# Designing an antibody against a 2Fe-2S ferredoxin domain

A cysteine flanked by methionine and glycine, in a surface loop, is the landmark of this site. The target is a 2Fe-2S ferredoxin-type domain-containing protein from Acetobacteraceae, and the binder is an antibody Fv. Every structure and binding effect here is a computational prediction, not a measurement.

Target: MARVENTMSDQAFDVVLARSGRTVHVSAGQSIANALLDAGIDVAVACEEGMCGACVVPLLAGEADHRDTVLGDDEQQRAIALCCSRARTPSLTLDM

Starting binder: VH: QVQLQESGPGLVKPSQTLSLTCTVSAYSKKHKIKINWIRQHPGKGLEWIGYIHTGGNTNYNPSLKSRVTISRDTSKNQFSLKLSSVTAADTAVYYCARYRFVSRSLSWGQGTTLTVSS VL: DIQMTQSPSSLSASVGDRVTITCRASQNIVYYLAWYQQKPGKVPKPLIYSADNLQSGVPSRFSGSGSGTDFTLTISSLQPEDVATYFCHQAFNFLFTFGAGTKLELK

A model of the two together, with the target as the first chain:
């Protein structure tokens, strides 16, 4: 049985790339990984489903909405899966 | 802090299957981990064999893929490596290593020597 | 797969010398490059992750640099305890590959 409980709709947010200083806008219907790729930024090989972890990068600032199945509790505060996770804050800062 | 310890038979005859175990201690804080197997031939560099993630997802070095199986015991904190049809060329120190997503680097176990000899 | 070419294969240096070791990737790996130190008879120890981030507990004389295909490990002032073999490791994809290693010895 498919039960859709949407207590939050996906919202747009910004990602700040600490190494380059660039800011990339992530649309509500768009993954972080695809937003970065569309902006010409190299992203590690990804399964796009949050199951392999290839797209995980360090999170330097902001609060993530974690939707992956690979990060442990001690990793979630310092990393994010770009292919599936989103933001709980208006922006995230990534070590990219 | 997660610690890794490899164990195995030490000596295996040619054509047999080697079987090594990686025991992961202090794992209770997390149940999600990516374990790699890597070997180092005598006096030489490092060769990645493959990995397994907690959910069972595996990937193998293409040069070894036909002979390798990496698995986990879901009821234990143990991961195993099986390598079939061994020859003297498979003699090496075998390491298990945890991939750390935050650092994108490996935390290594202690290694176990495996010798293939008649 | 991604080939990692490490140079030099060996070198000798004196205490206090600046030491430079390089790795070149066969394709763009962004900065997904780690460095490990392996002392004789010991297991590899992480030094640098993501090309230039110093692992906790590693002396500040170690540093990493580079992105794309060309990467460098530097020891600013060699100490006797730095005698080891150094390996680079690409973590851009999960078909992990390593450089062949650089054996560092004291003169």
């Amino acid at each position: 049985m498919a039960r859709v409980e949407n207590t939050m709709s996906d919202q747009a947010f910004d990602v700040v790339l600490a190494r380059s200083g660039r800011t990339v806008h992530v649309s509500a219907g768009q993954s972080i990984a695809n937003a970065l790729l569309d902006a010409g930024i190299d992203v590690a090989v990804a399964c796009e489903e949050g199951m392999c972890g290839a797209c995980v990068v360090p999170l330097l600032a902001g609060e993530a909405d974690h939707r992956d199945t690979v990060l442990g509790d001690d990793e979630q505060q310092r990393a994010i899966a770009l292919c599936c996770s989103r933001a709980r804050t208006p922006s995230l800062t990534l070590d990219m | 802090q997660v610690q890794l310890q490899e164990s195995g038979p030490g000596l295996v005859k040619p054509s047999q299957t080697l079987s090594l175990t990686c025991t992961v201690s202090a794992y209770s804080k997390k149940h999600k981990i990516k374990i790699n197997w890597i070997r180092q031939h005598p006096g030489k560099g490092l060769e990645w064999i493959g990995y397994i993630h907690t959910g069972g997802n595996t990937n193998y070095n293409p040069s070894l893929k036909s002979r390798v199986t990496i698995s986990r015991d879901t009821s234990k904190n143990q991961f195993s490596l099986k390598l079939s049809s061994v020859t003297a060329a498979d003699t090496a120190v075998y390491y298990c290593a945890r991939y750390r997503f935050v650092s994108r680097s490996l935390s290594w176990g202690q290694g176990t020597t495996l010798t293939v000899s008649s | 797969d991604i080939q990692m070419t490490q140079s030099p294969s060996s070198l000798s240096a004196s205490v206090g010398d600046r030491v430079t070791i390089t790795c070149r990737a066969s394709q763009n790996i962004v900065y997904y490059l780690a460095w490990y130190q392996q002392k004789p008879g010991k297991v590899p120890k992480p030094l640098i992750y993501s090309a230039d981030n110093l692992q906790s507990g590693v002396p500040s004389r170690f540093s990493g640099s580079g992105s794309g295909t060309d990467f460098t490990l530097t020891i600013s002032s060699l100490q006797p305890e730095d005698v080891a073999t150094y390996f680079c490791h690409q973590a851009f994809n999960f078909l992990f590959t390593f450089g062949a290693g650089t054996k560092l010895e004291l003169k």

Binder residues are marked HC (heavy chain) or LC (light chain) and numbered sequentially along each chain; unmarked residues are the target's. Each design is compared with the working design, the best so far.

## Design 1: HC R98P

Gain, loss or no change from HC R98P?

Result: A predicted loss. HC Arg98, in CDR-H3, only grazes Asp74 and Glu75, yet the variant has no reliable pose. Proline may distort the loop's base, and it removes a positive charge near two acids.

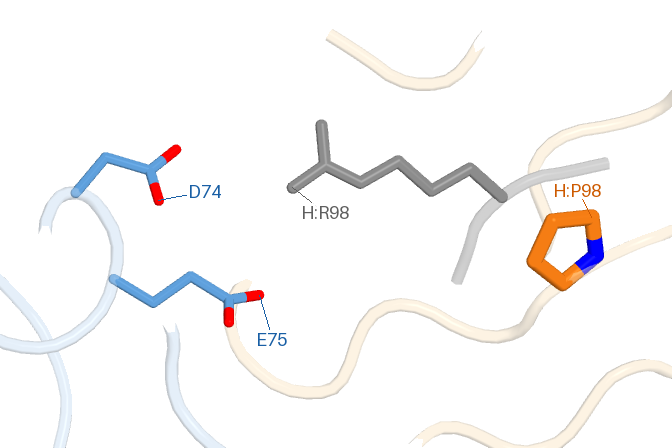
HC R98P beside Asp74 and Glu75, with the old side chain gray, the new one orange and target residues blue. The close-ups each come from a single predicted structure, whose polar contacts are dashed; the text follows the consensus of the predictions, so the two can differ.

## Design 2: HC F101S, HC R104M, LC F94T

Do these mutations make a weaker binder?

Result: Yes, a far weaker one is predicted, with no dependable pose. HC Phe101 had covered Gly53, Val56, Val70, Leu71 and Glu75, and LC Phe94 the Cys52–Ala54 loop. Small polar replacements probably leave both surfaces bare, though HC R104M may also contribute.

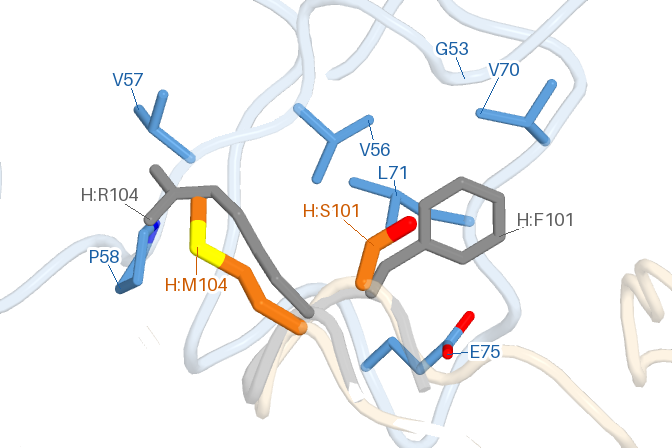
HC F101S and HC R104M near Val56, Pro58 and Leu71.

## Design 3: LC Y31E, LC S50Q

Is this pair affinity-enhancing, affinity-reducing or neutral?

Result: Affinity-reducing in the model, and the pose is uncertain. LC Tyr31 had rested against Arg19 and Met96, while LC Ser50 only brushed Arg19. Glutamate could pair with that arginine but may replace the ring's packing poorly.

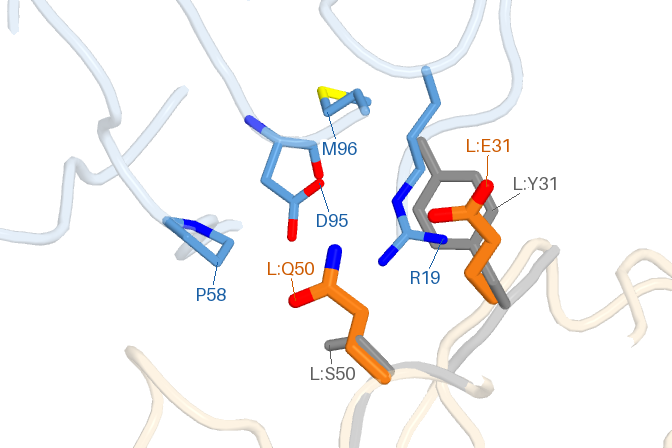
LC Y31E and LC S50Q, laid onto the earlier pose, near Arg19 and Met96.

## Design 4: HC S103E

Does HC S103E improve binding?

Result: Yes, as predicted here. HC Ser103 in CDR-H3 had no lasting contact, whereas glutamate forms a salt bridge with Arg78, the likely source of the gain. This becomes the working design.

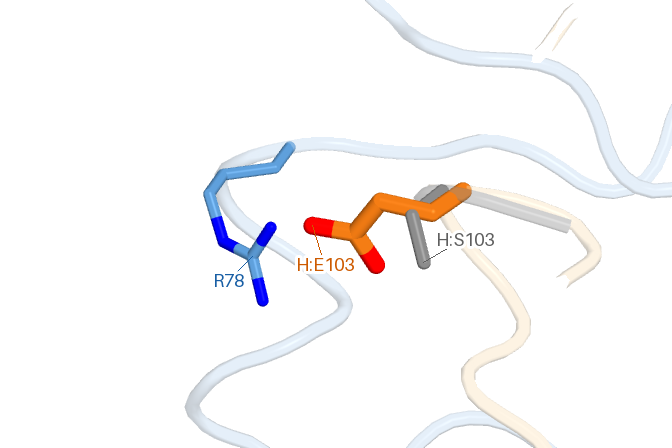
HC S103E beside Arg78.

## Design 5: HC K32F, LC V30N, LC F94W

If these mutations were made, would binding suffer?

Result: Yes, predicted binding suffers badly, and no trustworthy pose emerges. HC Lys32 had lain against Thr69 and Val70, LC Val30 near Asp42, and LC Phe94 on Cys52–Ala54. Bulkier rings may crowd these loops, but no single mutation can be blamed.

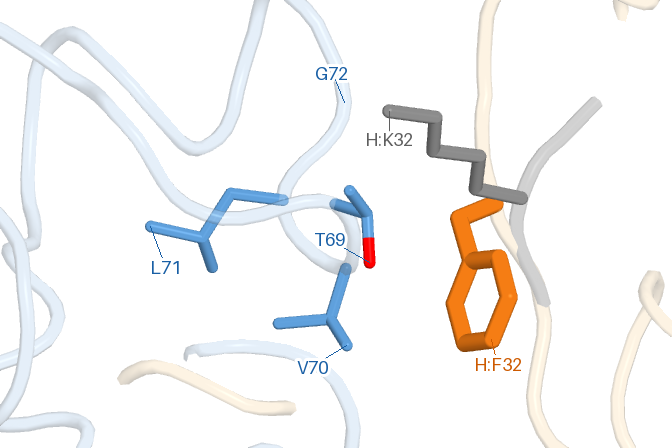
HC K32F, laid onto the earlier pose, beside Thr69 through Gly72.

## Design 6: HC F101W, LC Y31H, LC Y32M

How would you describe their impact on binding?

Result: Most likely strongly negative; the model cannot place the binder confidently. Tryptophan may be too large for the patch around Val56 and Leu71. Both replaced CDR-L1 tyrosines also touched the target, so the cause is unresolved.

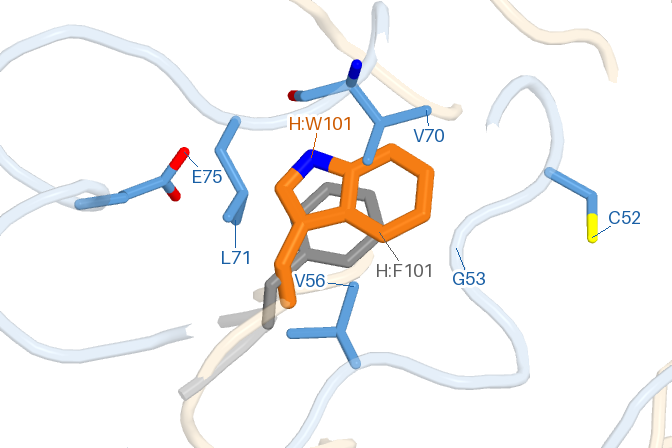
HC F101W among Gly53, Val56, Val70 and Leu71.

## Design 7: HC G55N, HC F101I

Gain, loss or no change from this pair?

Result: A computed gain. Where glycine made no steady contact, HC Asn55 in CDR-H2 hydrogen-bonds to Thr69 and to the backbones of Met51 and Thr69. HC Ile101 keeps phenylalanine's partners, and HC Asn57 now meets Met51 and Cys52. The new bonds plausibly help, though neither mutation is tested alone. Both enter the working design.

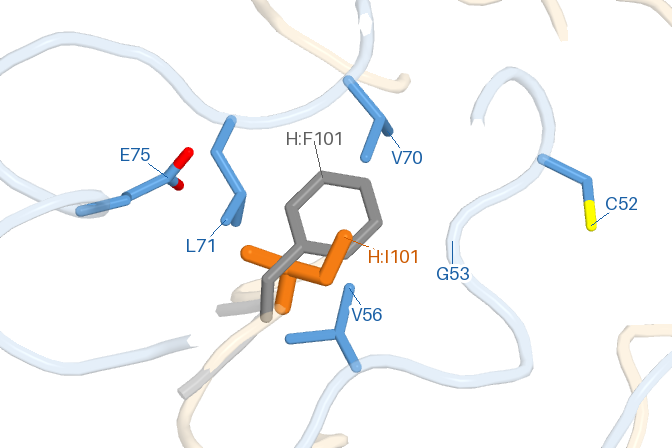
HC F101I among Gly53, Val56, Val70 and Leu71.

## Design 8: HC N57Y, LC Y32T, LC S50T

Might these mutations weaken the binder?

Result: Yes, weaker binding is expected. HC Tyr57 touches Met51 and Cys52 as asparagine did, and LC Thr50 still just skims Arg19. LC Thr32 gives up tyrosine's light contact with Ala44 and Val57, a possible cause.

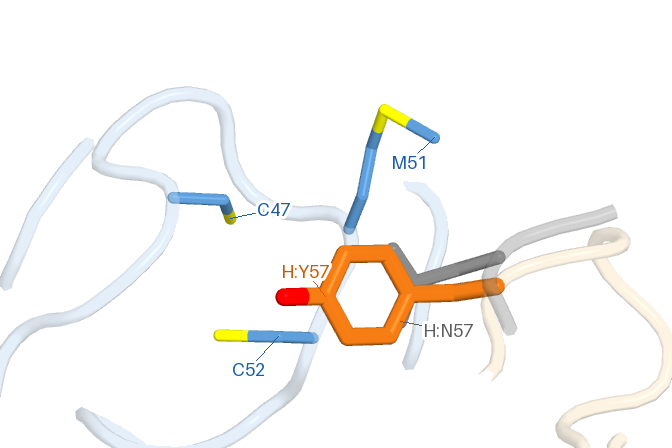
HC N57Y beside Met51 and Cys52.

## Design 9: HC R104M, LC N28K

Would you class this pair as affinity-enhancing, affinity-reducing or neutral?

Result: Affinity-reducing, by prediction. LC Lys28 turns a hydrogen bond with Asp42 into a salt bridge. However, HC Met104 leans on Pro58 and loses arginine's hydrogen bonds to the Ala54 and Val56 backbones. Neighbouring CDR-H3 packing also thins, so the losses probably outweigh the new charge pair.

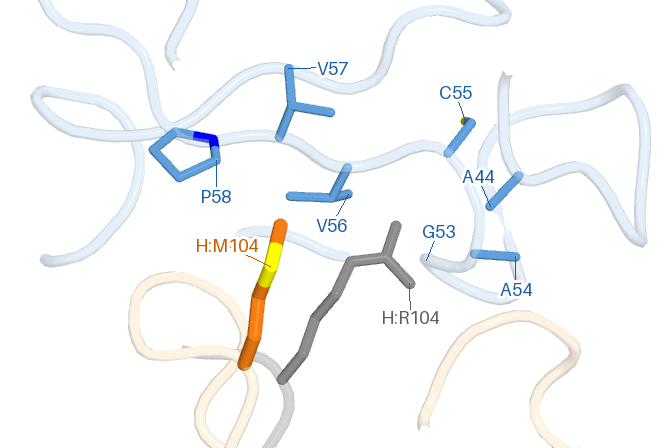
HC R104M near Ala54, Val56 and Pro58.

## Design 10: HC I101S, HC V102Y

Does this pair improve binding?

Result: No, modelled binding worsens. HC Ser101 hydrogen-bonds to Glu75 but abandons Gly53, Val56, Val70 and Leu71. HC Tyr102 keeps Pro58 and Arg78 but loses Glu75, and the HC Glu103 salt bridge disappears. Polar bonds seem a poor exchange for covering a hydrophobic patch.

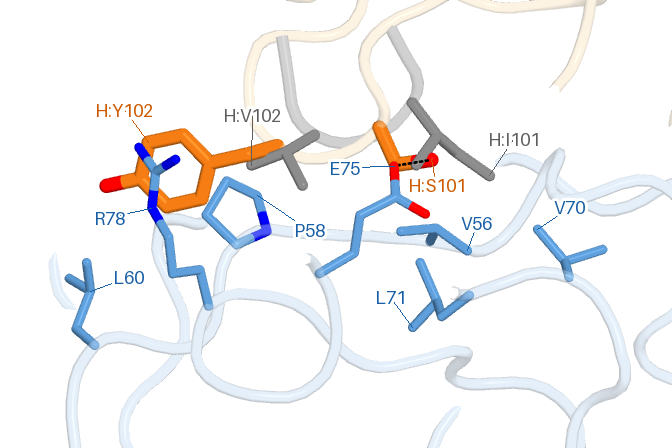
HC I101S and HC V102Y near Val56, Leu71, Glu75 and Arg78.

## Design 11: LC Y32V

If LC Y32V were made, would binding suffer?

Result: Yes, it is predicted to suffer. Valine loses tyrosine's glancing contact with Ala44 and Val57, and CDR-H3 loses some packing on Pro58 and Glu75. The ring may help support that loop.

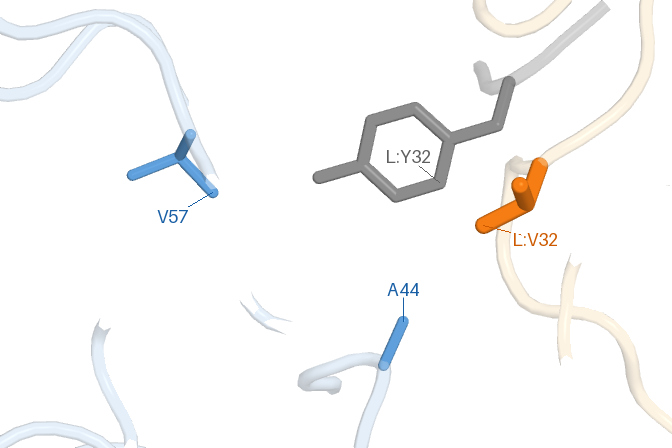
LC Y32V near Ala44 and Val57.

## Design 12: HC K34H, LC F92D

What impact do these mutations have on binding?

Result: Negligible, according to the model. HC His34 loses lysine's hydrogen bond to the Cys52 backbone, and LC Asp92 only grazes Ala44, where phenylalanine packed. HC Val102 picks up Ala79, but the contacts do not fully explain the tie. The working design stays.

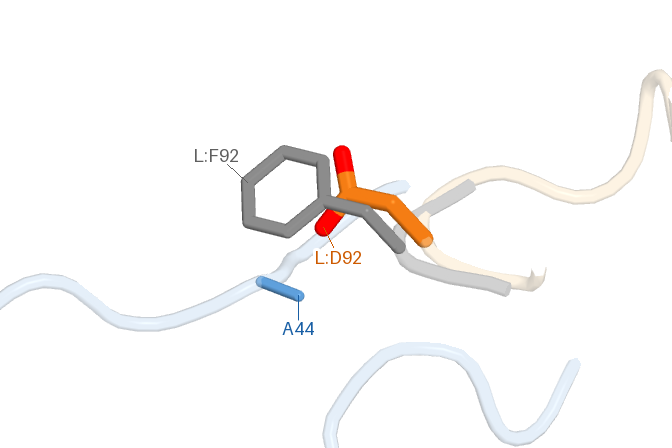
LC F92D beside Ala44.

## Design 13: LC Y31I

Gain, loss or no change from LC Y31I?

Result: Essentially no predicted change. Isoleucine loosens the contact with Arg19 and drops tyrosine's hydrogen bond to the Asp95 backbone, suggesting that neither is crucial. The mutation is not kept.

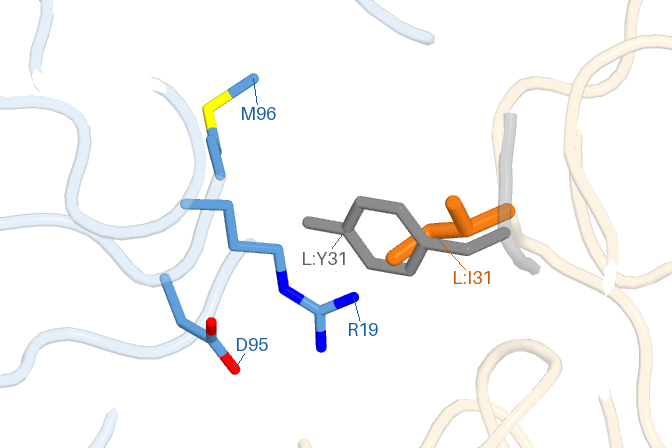
LC Y31I near Arg19, Asp95 and Met96.

## Design 14: HC R104F

Could you tell me whether HC R104F makes a weaker binder?

Result: Yes, the model expects a weaker binder. Like methionine, phenylalanine settles on Pro58 and cannot donate hydrogen bonds to the Ala54 and Val56 backbones. Tested alone, it points to the value of arginine's polar tip.

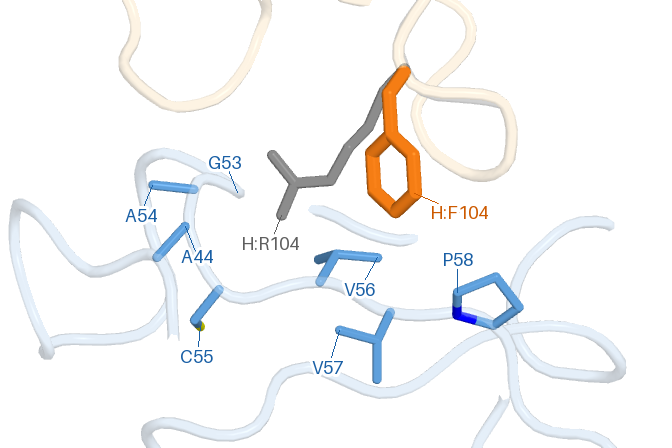
HC R104F near Ala54, Val56 and Pro58.

## Design 15: HC V102I, LC Y31L, LC F94Y

Is this trio affinity-enhancing, affinity-reducing or neutral?

Result: Affinity-enhancing in the prediction. The longer HC Ile102 adds Ala79 to Pro58, Glu75 and Arg78. LC Leu31 keeps Arg19 without the Asp95 bond, and LC Tyr94 shifts from Cys52–Ala54 to Ala46. HC Ile101 loses Glu75, and HC Glu103 its salt bridge. Better packing may compensate, though the credit cannot be divided. All three join the working design.

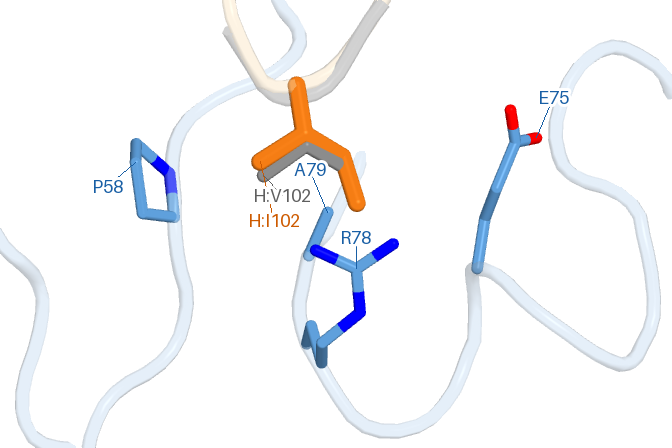
HC V102I among Pro58, Glu75, Arg78 and Ala79.

## Design 16: HC H31Q, HC I101F, LC V30P

Do these mutations improve binding?

Result: No, the predicted effect is roughly neutral. HC Phe101 covers the same patch as isoleucine, HC Gln31 loses a faint contact with Asp74, and LC Pro30 still brushes Asp42. Elsewhere, HC Arg104 trades its Ala54 bond for an Asp95 salt bridge, among other exchanges that may cancel. None is kept.

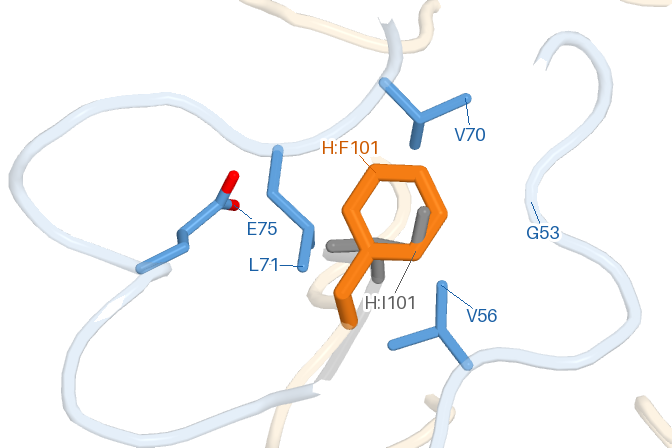
HC I101F among Gly53, Val56, Val70 and Leu71.

## The final design

Design 15 is the best overall, with a confidently modelled interface and far better predicted binding than the start. It carries HC G55N, F101I, V102I and S103E, plus LC Y31L and F94Y.

Final binder: VH: QVQLQESGPGLVKPSQTLSLTCTVSAYSKKHKIKINWIRQHPGKGLEWIGYIHTNGNTNYNPSLKSRVTISRDTSKNQFSLKLSSVTAADTAVYYCARYRIIERSLSWGQGTTLTVSS VL: DIQMTQSPSSLSASVGDRVTITCRASQNIVLYLAWYQQKPGKVPKPLIYSADNLQSGVPSRFSGSGSGTDFTLTISSLQPEDVATYFCHQAFNYLFTFGAGTKLELK

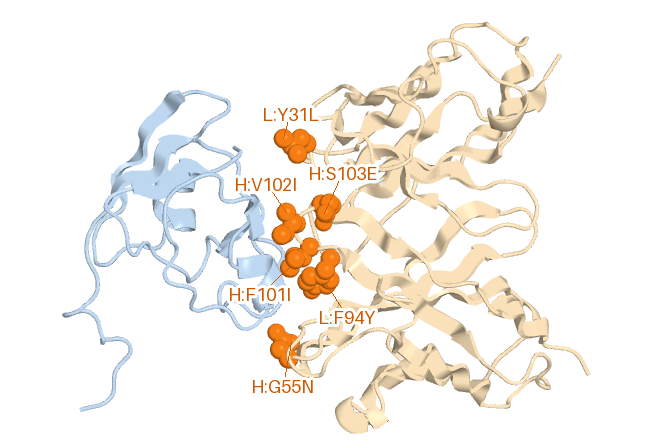
The final complex, target pale blue and binder pale orange, with side chains that differ from the start as orange spheres.

## What this target wants

The predictions favor a hydrophobic CDR-H3 tip: isoleucine or phenylalanine at HC 101 over Gly53, Val56, Val70 and Leu71, and isoleucine or valine at HC 102 against Pro58 and Arg78. Around it, they favor hydrogen bonds to the target's backbone, from HC Arg104 to Ala54 and Val56 and from HC Asn55 to Met51 and Thr69. Glutamate at HC 103 helps when introduced, although its salt bridge does not persist.

On the light chain, the predictions favor keeping Tyr32 and an aromatic residue of moderate size at LC 94, while LC 31 accepts aliphatic side chains. They disfavor proline at HC 98, hydrophobic replacements at HC 104 and a small side chain at LC 32. Serine or tryptophan at HC 101 also looks risky, although each appears only alongside other mutations.